# Shaping a nanobody against a TNase-like protein

A tryptophan on a helical stretch is the landmark of this site on the TNase-like domain-containing protein from Nocardioides sp. Root190. The site also takes in strands, a methionine-bearing loop and an acidic tail.

Target sequence: MWRLQSRDGQLIAQLIVRSVGMPWIEANVVAGPVWDEHADLLISEFEANERAIETDDWNEADRLYGKVRSVTVLLNPDGIVVPEYLLHTDGTTARWRWHDEPFD

Starting nanobody: EVQLVESGGGLVQAGGSLRLFCAASGFTISGAEMAWLRQAPGKRREWVALISSSGSARYADSVKDRFTISRDNAKNTVSLQMNSLKPEDTAIYFCARPLKQDRILWGQGTQVTVSS

Predicted structure:
Amino acid sequence: MWRLQSRDGQLIAQLIVRSVGMPWIEANVVAGPVWDEHADLLISEFEANERAIETDDWNEADRLYGKVRSVTVLLNPDGIVVPEYLLHTDGTTARWRWHDEPFD
Amino acid sequence: EVQLVESGGGLVQAGGSLRLFCAASGFTISGAEMAWLRQAPGKRREWVALISSSGSARYADSVKDRFTISRDNAKNTVSLQMNSLKPEDTAIYFCARPLKQDRILWGQGTQVTVSS
């Protein structure tokens, strides 16, 4: 089971995989104990990404992604920290892709 | 100007092989994830293969064990070796660079036609 955690190790969300595509993994979100503390940021990033797709202006999406990465950690099913990921969630579902190394 | 230019497409009989090439200009691929996608007539564009900057490759189930993605950082190129081609592989093949977020840089595409 994939997990999104705060940087101090608290559970933000469990990610229950419903499909594994390429490159995106998709999951249902099960809110963890500190979900409410992080929900506004995560949903704001999702909304900024949706706007950027329409407008081709990626500045706000990039800024919010940087914030998400600064306060979150993604763990794979083996409990190993993922070095690089791009995750979007509307609070009910999530999708992400990941790398062994930084994207850029 | 950043560009991706595909080449190597053509007509091939089922069971045959073809190698696609992608030349990148305006950026260096050595730090970038690179990909091949394809679009068959009347279908949605689908991911075919992905290669990380370190050379780790992933494939769609429909092409696994038949296609091989490779990168040549010194030549700034990506290639796709396609073996055991099927009529279902007929499509326009696009070289792509996935960026941060959902942004993707695309090439113009090269047509592959597999006749039965």
């Amino acid at each position: 089971m994939w997990r999104l955690q705060s940087r101090d190790g608290q559970l933000i969300a469990q990610l229950i995989v419903r499909s594994v595509g390429m490159p995106w993994i998709e999951a249902n979100v099960v809110a963890g104990p500190v979900w409410d503390e992080h929900a506004d940021l995560l949903i704001s990033e999702f909304e900024a990404n949706e706007r950027a797709i329409e407008t081709d202006d990626w500045n706000e999406a990039d800024r919010l992604y940087g914030k998400v990465r600064s306060v979150t950690v993604l763990l794979n099913p083996d409990g190993i920290v993922v070095p690089e990921y791009l995750l979007h969630t509307d609070g009910t579902t999530a999708r992400w892709r990941w790398h062994d190394e930084p994207f850029d | 100007e950043v560009q991706l230019v595909e080449s190597g497409g053509g007509l091939v009989q089922a069971g045959g092989s073809l190698r696609l090439f992608c030349a990148a200009s305006g950026f260096t691929i050595s730090g970038a994830e690179m990909a091949w996608l394809r679009q068959a007539p009347g279908k949605r564009r689908e991911w075919v293969a992905l290669i990380s900057s370190s050379g780790s490759a992933r494939y769609a189930d429909s092409v696994k064990d038949r296609f091989t993605i490779s990168r040549d950082n010194a030549k700034n190129t990506v290639s796709l070796q396609m073996n055991s081609l099927k009529p279902e592989d007929t499509a326009i093949y696009f070289c792509a660079r996935p960026l941060k977020q959902d942004r993707i840089l695309w090439g113009q595409g090269t047509q592959v036609t597999v006749s039965s």

Residues are numbered sequentially along each chain, not by an antibody scheme. Mutations are always in the binder, and each round is compared with the reference, the best design so far. The structures and binding effects may be plausible, but all are computed rather than measured.

Round 1. Would p.Tyr59Val make a stronger or weaker binder? Prediction: neither; it is comparable to before. In CDR2, both the tyrosine and the smaller valine only graze target Met22, so the ring probably adds little to the interface. The starting design remains the reference.

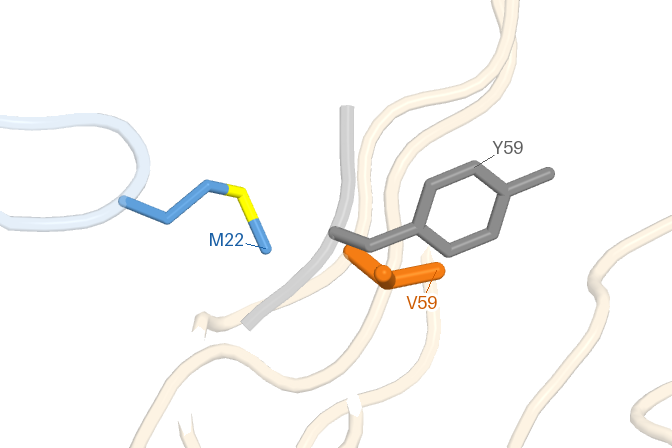
The p.Tyr59Val mutation beside target Met22, with the old side chain in gray, the new one in orange and the target in blue. Only one of the repeated predictions is pictured each time, with dashes for its possible hydrogen bonds; the text goes by what most predictions agree on, which may be fewer bonds.

Round 2. With p.Ser52Val + p.Gln101Leu, is binding tightened or loosened? Prediction: greatly tightened, by the look of it. In CDR3, Leu101 gives up glutamine's hydrogen bond to the target Ala61 backbone, but still nestles against target Trp58, Ala61 and Tyr65 and adds Asp62. A hydrophobic side chain plausibly suits this aromatic patch. Nearby, binder Lys100 gains a salt bridge to target Asp62 and binder Asp102 settles against target Trp58 and His88, though binder Leu99 loses its backbone hydrogen bond to target Arg97. Val52 in CDR2, like the serine, only brushes the target. Neither mutation is tested alone, and both carry forward.

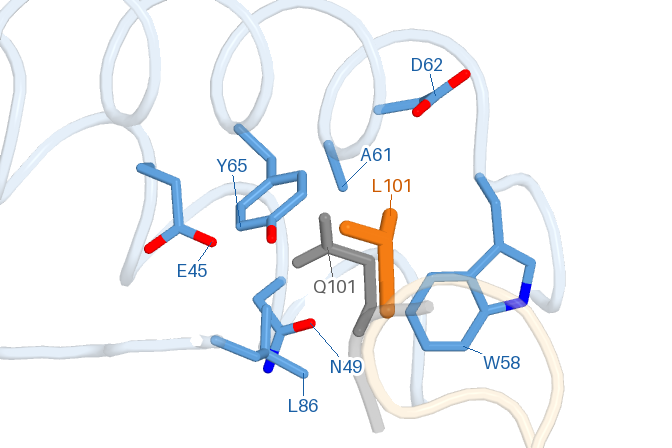
The p.Gln101Leu mutation among target Trp58, Ala61, Asp62 and Tyr65.

Round 3. What does p.Ser54Ala + p.Arg58Gln do to the interaction? Prediction: it tightens it. In CDR2, Arg58 lies against target Met22 and Pro23 and hydrogen-bonds to the target Trp98 backbone. The shorter, neutral glutamine keeps Met22 and both touches and hydrogen-bonds to target His99. That may outweigh position 54's lost backbone hydrogen bond to target Glu101, though the two effects cannot be separated. Both mutations join the reference.

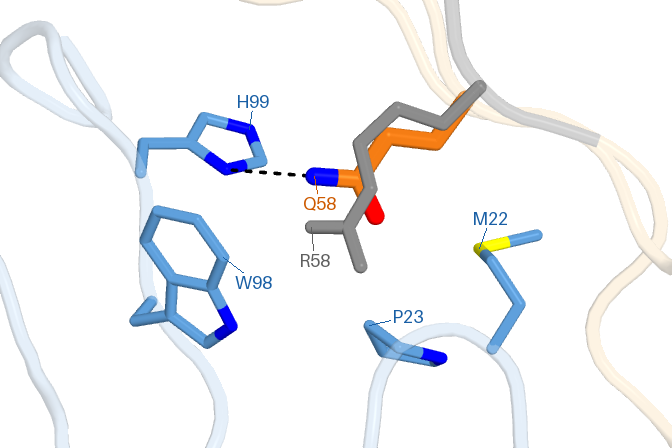
The p.Arg58Gln mutation with target Met22, Pro23, Trp98 and His99.

Round 4. Should p.Ala54Tyr + p.Ser56Arg go into affinity maturation? Prediction: no; it seems to undermine binding. Tyr54 leans on target Glu101, which alanine hardly reaches, but Arg56 loses serine's hydrogen bond to that glutamate and finds no lasting partner, despite its complementary charge. Binder Val52, which rests on target His99 in the reference, also loses that contact.

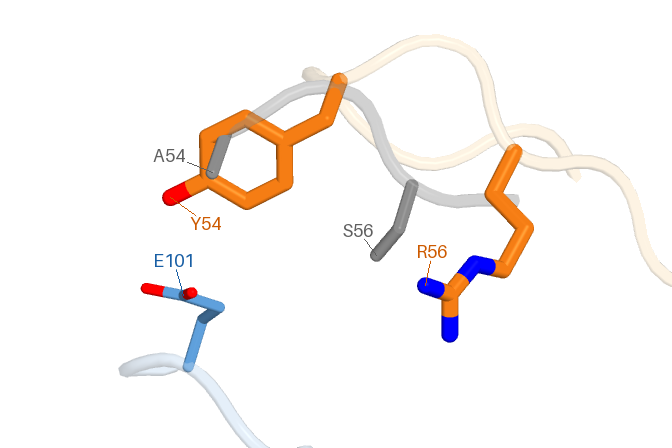
The p.Ala54Tyr + p.Ser56Arg pair near target Glu101.

Round 5. Is the p.Ser53His + p.Gln58His variant a weaker or stronger partner? Prediction: weaker, it appears. Binder Ser53 makes a backbone-to-backbone hydrogen bond with target Phe103 and touches target Asp104; histidine trades these for packing and a hydrogen bond with target Glu101. Binder His58 keeps target Met22 but lets go of His99. Either change could be responsible.

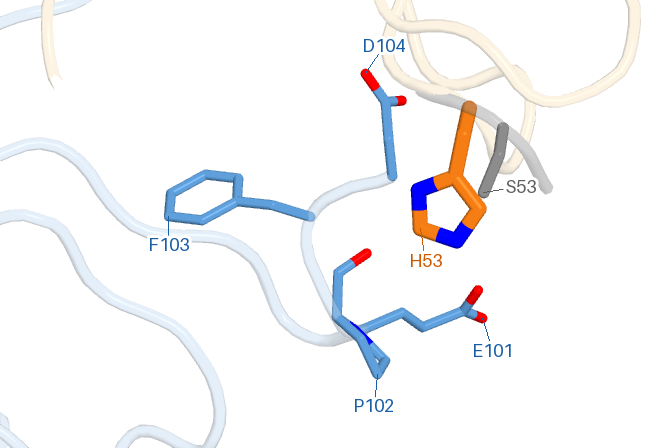
The p.Ser53His mutation beside target Glu101, Phe103 and Asp104.

Round 6. Would p.Gln58Phe make a stronger or weaker binder? Prediction: weaker. Phenylalanine still sits against target Met22, but both the packing and the hydrogen bond with target His99 disappear. This single change suggests that hydrophobic contact is not enough here, and that glutamine's polar amide matters.

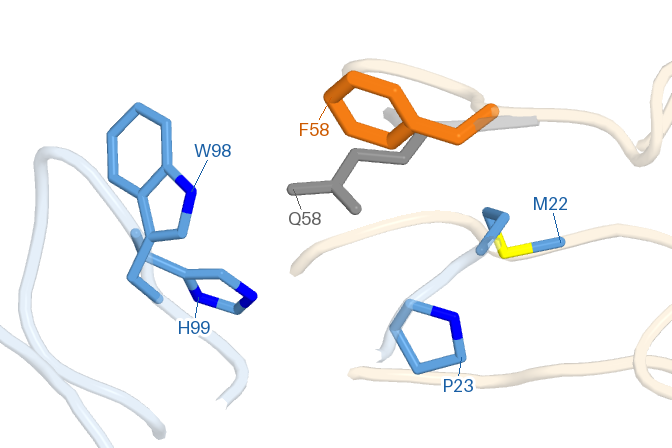
The p.Gln58Phe mutation with target Met22 and His99.

Round 7. With p.Ser56Asn + p.Leu101Ile, is binding tightened or loosened? Prediction: greatly loosened, by the look of it. Asn56 is polar, yet fails to reproduce serine's hydrogen bond to target Glu101. Ile101 keeps target Trp58, Asp62 and Tyr65 but loses Ala61, perhaps because it branches closer to the backbone than leucine. Even conservative swaps can remove contacts.

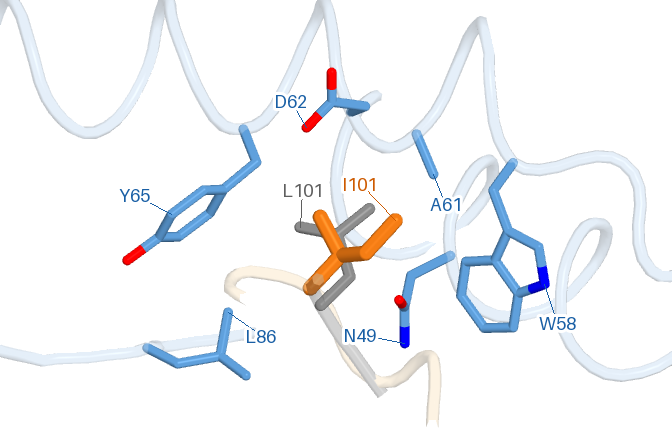
The p.Leu101Ile mutation among target Trp58, Ala61, Asp62 and Tyr65.

Round 8. What does p.Ser56Val do to the interaction? Prediction: it loosens it. Valine has no hydroxyl to offer target Glu101 and makes no stable contact of its own. Binder Glu33 also loses a backbone hydrogen bond to target Asp104. Position 56 seems to call for a small hydrogen-bond donor.

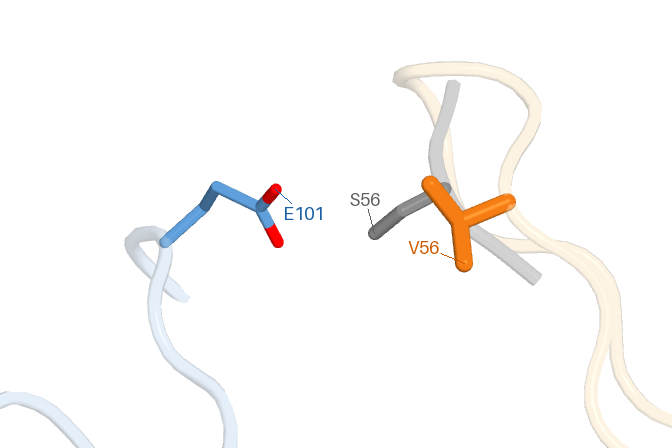
The p.Ser56Val mutation near target Glu101.

Round 9. Should p.Ser53Tyr + p.Ser56Tyr go into affinity maturation? Prediction: no; it seems to undermine binding severely. The serines' hydrogen bonds to target Phe103 and Glu101 vanish, neither tyrosine holds on to the target, and binder Val52 comes off target His99. Two large rings may keep CDR2 from lying close to the tail.

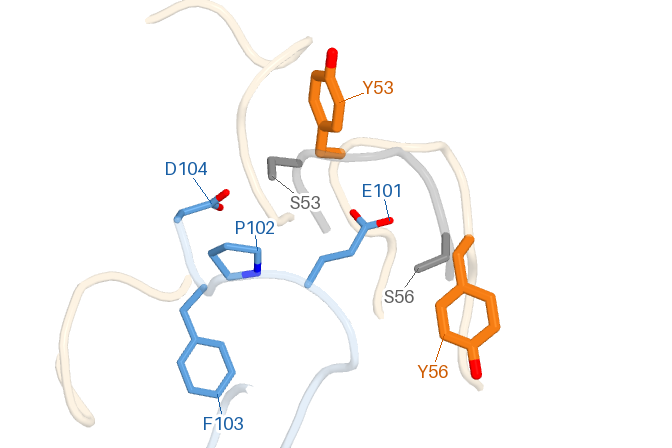
The p.Ser53Tyr + p.Ser56Tyr pair with target Glu101 through Asp104.

Round 10. Is the p.Tyr59Arg + p.Arg103Met variant a weaker or stronger partner? Prediction: much weaker, it appears. In CDR3, Met103 preserves arginine's packing against target Trp58 but, being uncharged, loses the salt bridge to target Asp56. Position 59 still only skims target Met22. The missing bridge is the visible explanation, although Arg59 may carry its own cost.

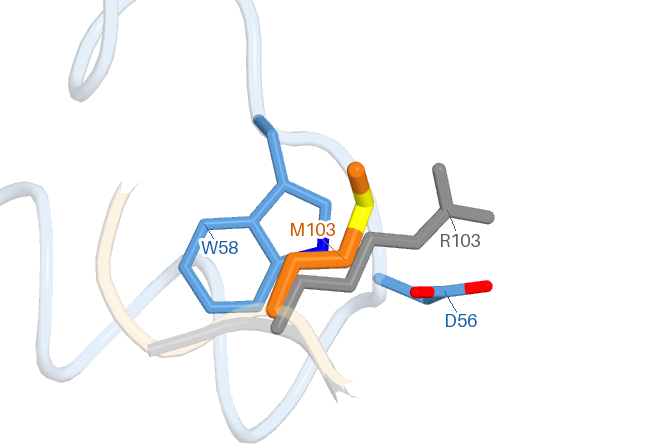
The p.Arg103Met mutation beside target Asp56 and Trp58.

Round 11. Would p.Glu33Asp + p.Val52Ile make a stronger or weaker binder? Prediction: weaker. Glu33 in CDR1 forms a salt bridge with target Arg97 and touches target Phe103. Aspartate, one carbon shorter, loses both and sits against the like charge of target Asp104, keeping its backbone hydrogen bond there. Ile52 meets target His99 as valine does, so lost reach at position 33 is the likelier cause.

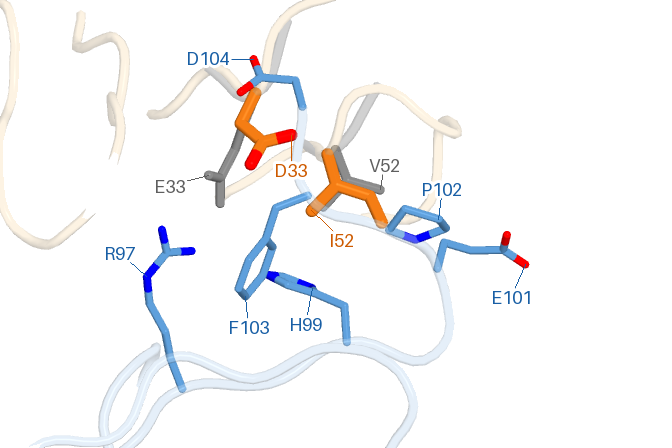
The p.Glu33Asp + p.Val52Ile pair with target Arg97, His99, Phe103 and Asp104.

Round 12. With p.Val52Ile + p.Asp102Tyr, is binding tightened or loosened? Prediction: sharply loosened, by the look of it. Binder Asp102 hydrogen-bonds to target Asn49 and His88 and forms a salt bridge with target Arg95. Tyrosine packs into the same area without those bonds, and binder Arg103 loses its bridge to target Asp56. Ile52 adds contact with target Glu101 and Phe103, but extra packing apparently cannot replace the polar network.

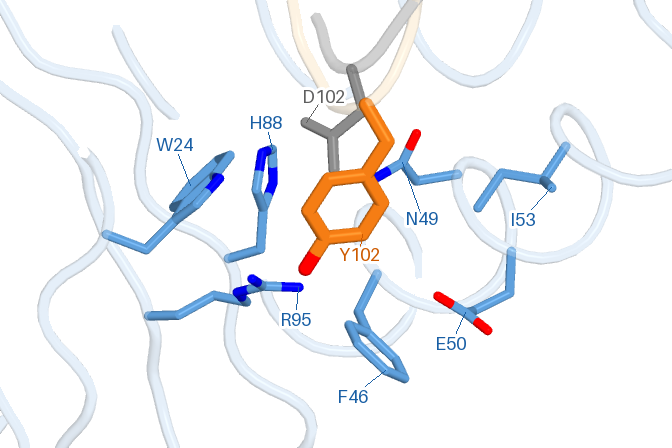
The p.Asp102Tyr mutation among target Trp24, Asn49, His88 and Arg95.

Round 13. What does p.Lys100Val + p.Arg103Val do to the interaction? Prediction: it loosens it greatly. The salt bridges from Lys100 to target Asp62 and from Arg103 to target Asp56 both go, although Val103 still meets target Trp58. Binder Asp102 also loses packing with target Asn49 and Ile53. This acidic surface seems to favor positive partners.

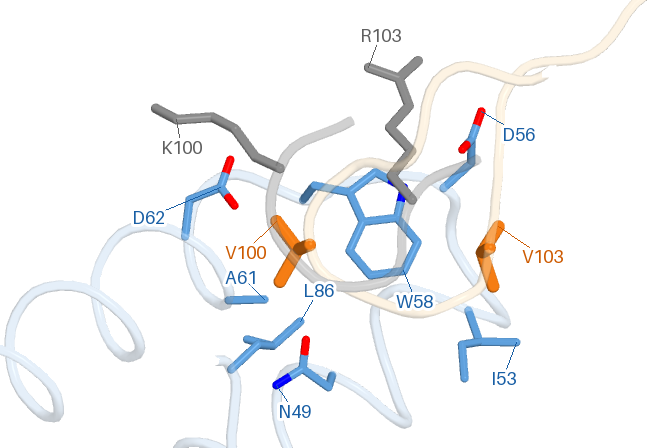
The p.Lys100Val + p.Arg103Val pair with target Asp56, Trp58 and Asp62.

Round 14. Should p.Ser53Arg + p.Ser56Leu go into affinity maturation? Prediction: no; it seems to undermine binding. Arg53 gains a salt bridge to target Asp104 and touches target Glu101, but gives up the backbone bond with target Phe103. Leu56 loses serine's hydrogen bond to Glu101. The new charge pair apparently does not cover these losses.

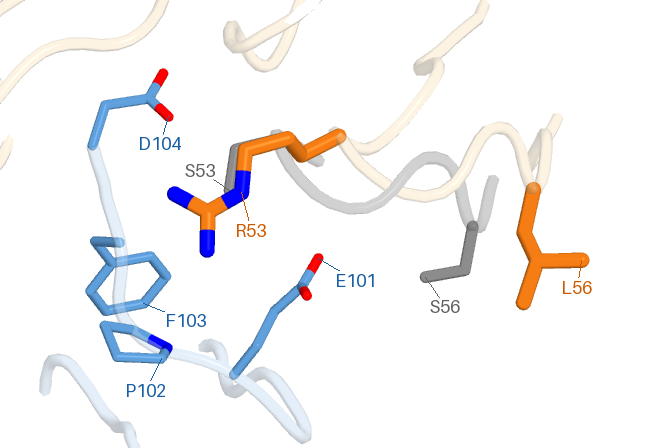
The p.Ser53Arg + p.Ser56Leu pair near target Glu101, Phe103 and Asp104.

Round 15. Is the p.Ser53Gly variant a weaker or stronger partner? Prediction: stronger, it appears. Glycine sheds the packing against target Asp104 but keeps the backbone bond with target Phe103, and binder Ser56 gains a hydrogen bond to target His99. Glycine's flexibility may let CDR2 settle better along the tail. The mutation joins the reference.

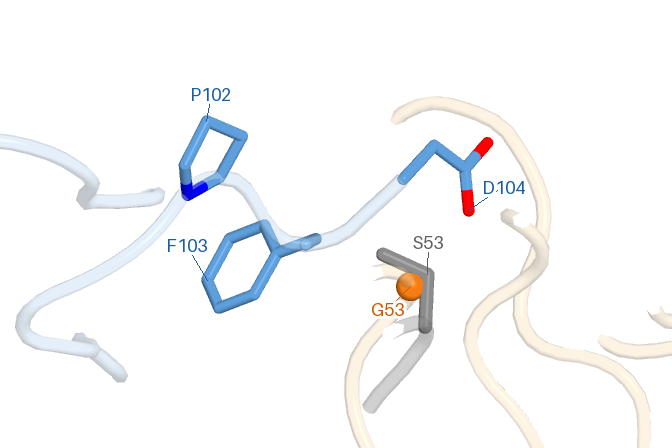
The p.Ser53Gly mutation beside target Pro102, Phe103 and Asp104.

Round 16. Would p.Ser56Ala + p.Asp102Tyr make a stronger or weaker binder? Prediction: much weaker. Ala56 lacks the hydroxyl for bonding to target His99 and Glu101. Tyr102 hydrogen-bonds to target Arg95, but forfeits aspartate's salt bridge there and its bonds to target Asn49 and His88. The bridge from binder Arg103 to target Asp56 breaks again. Both mutations plausibly contribute.

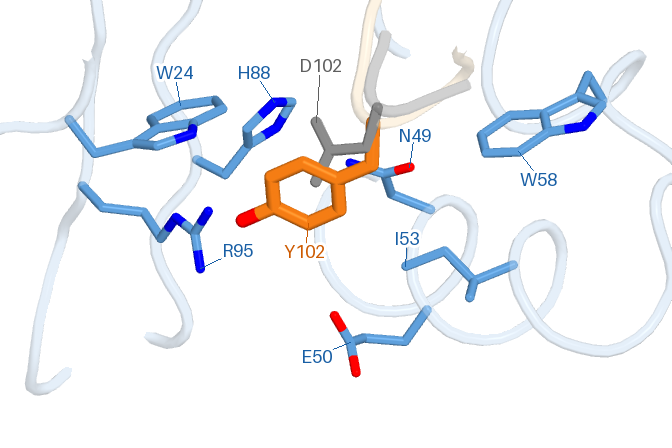
The p.Asp102Tyr mutation with target Asn49, Ile53, His88 and Arg95.

Round 17. With p.Glu33Tyr + p.Arg103Lys, is binding tightened or loosened? Prediction: greatly loosened, by the look of it. The nanobody adopts a different pose. Tyr33 has no bridge to target Arg97 and instead lies against target Trp2, Trp98, His99 and Asp100. Lys103, though still positive, leaves target Asp56 and Trp58. With the whole binder shifted, neither mutation can be blamed alone.

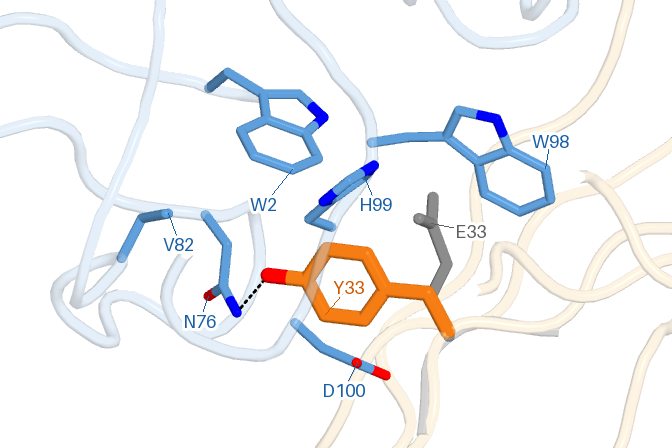
The p.Glu33Tyr mutation near target Trp2, Asn76, Trp98, His99 and Asp100, with the old binder laid onto the new pose.

Round 18. What does p.Tyr59Pro + p.Arg97Asn do to the interaction? Prediction: it loosens it greatly. The variant cannot be placed reliably on the target, so no new contacts explain the result. Asparagine cannot reproduce the salt bridge from binder Arg97 to target Asp104, and proline may distort the backbone at the end of CDR2, but both explanations are inferences.

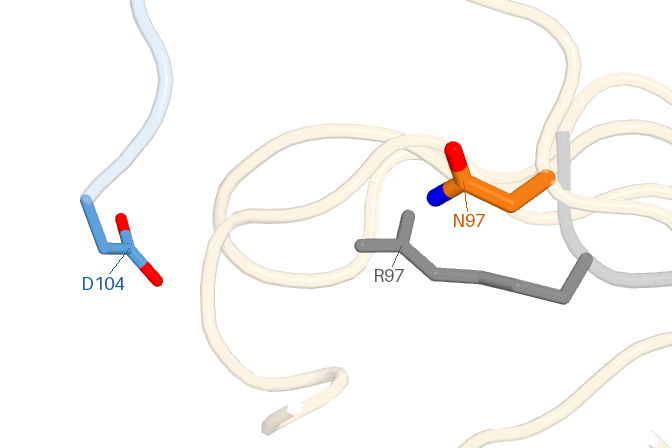
The p.Arg97Asn mutation with target Asp104.

The best design overall comes from round 15. It carries p.Ser52Val + p.Ser53Gly + p.Ser54Ala + p.Arg58Gln + p.Gln101Leu and is predicted to bind far better than the start, with a confidently modelled interface.

Final nanobody: EVQLVESGGGLVQAGGSLRLFCAASGFTISGAEMAWLRQAPGKRREWVALIVGAGSAQYADSVKDRFTISRDNAKNTVSLQMNSLKPEDTAIYFCARPLKLDRILWGQGTQVTVSS

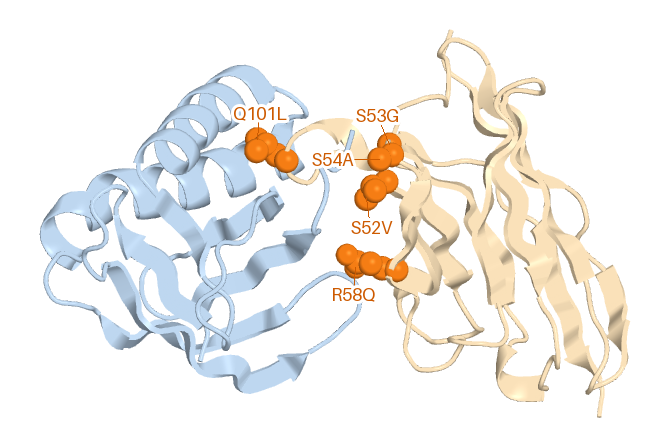
The whole final complex, with the target in pale blue, the binder in pale orange and side chains that differ from the start as orange spheres.

The predictions favor a CDR3 that surrounds a hydrophobic contact with matched charges. Binder Leu101 fits the patch formed by target Trp58, Ala61 and Tyr65, while binder Asp102 engages target Asn49, His88 and Arg95. Binder Arg97, Lys100 and Arg103 pair with target Asp104, Asp62 and Asp56, respectively. In CDR1, Glu33 supplies an acid long enough to reach target Arg97.

Along the target's tail, they favor a compact CDR2: Val52 against target His99 and Phe103, Gly53 for the backbone bond, and Ser56 for its hydroxyl. Binder Gln58 offers an amide, which in the final model bonds to the target Trp98 backbone, and it joins binder Trp47 and Leu50 around target Met22. The changes to avoid, though many are seen only in pairs, are bulk at binder positions 53 and 56, rings at 58 and 102, and anything that breaks the salt bridges.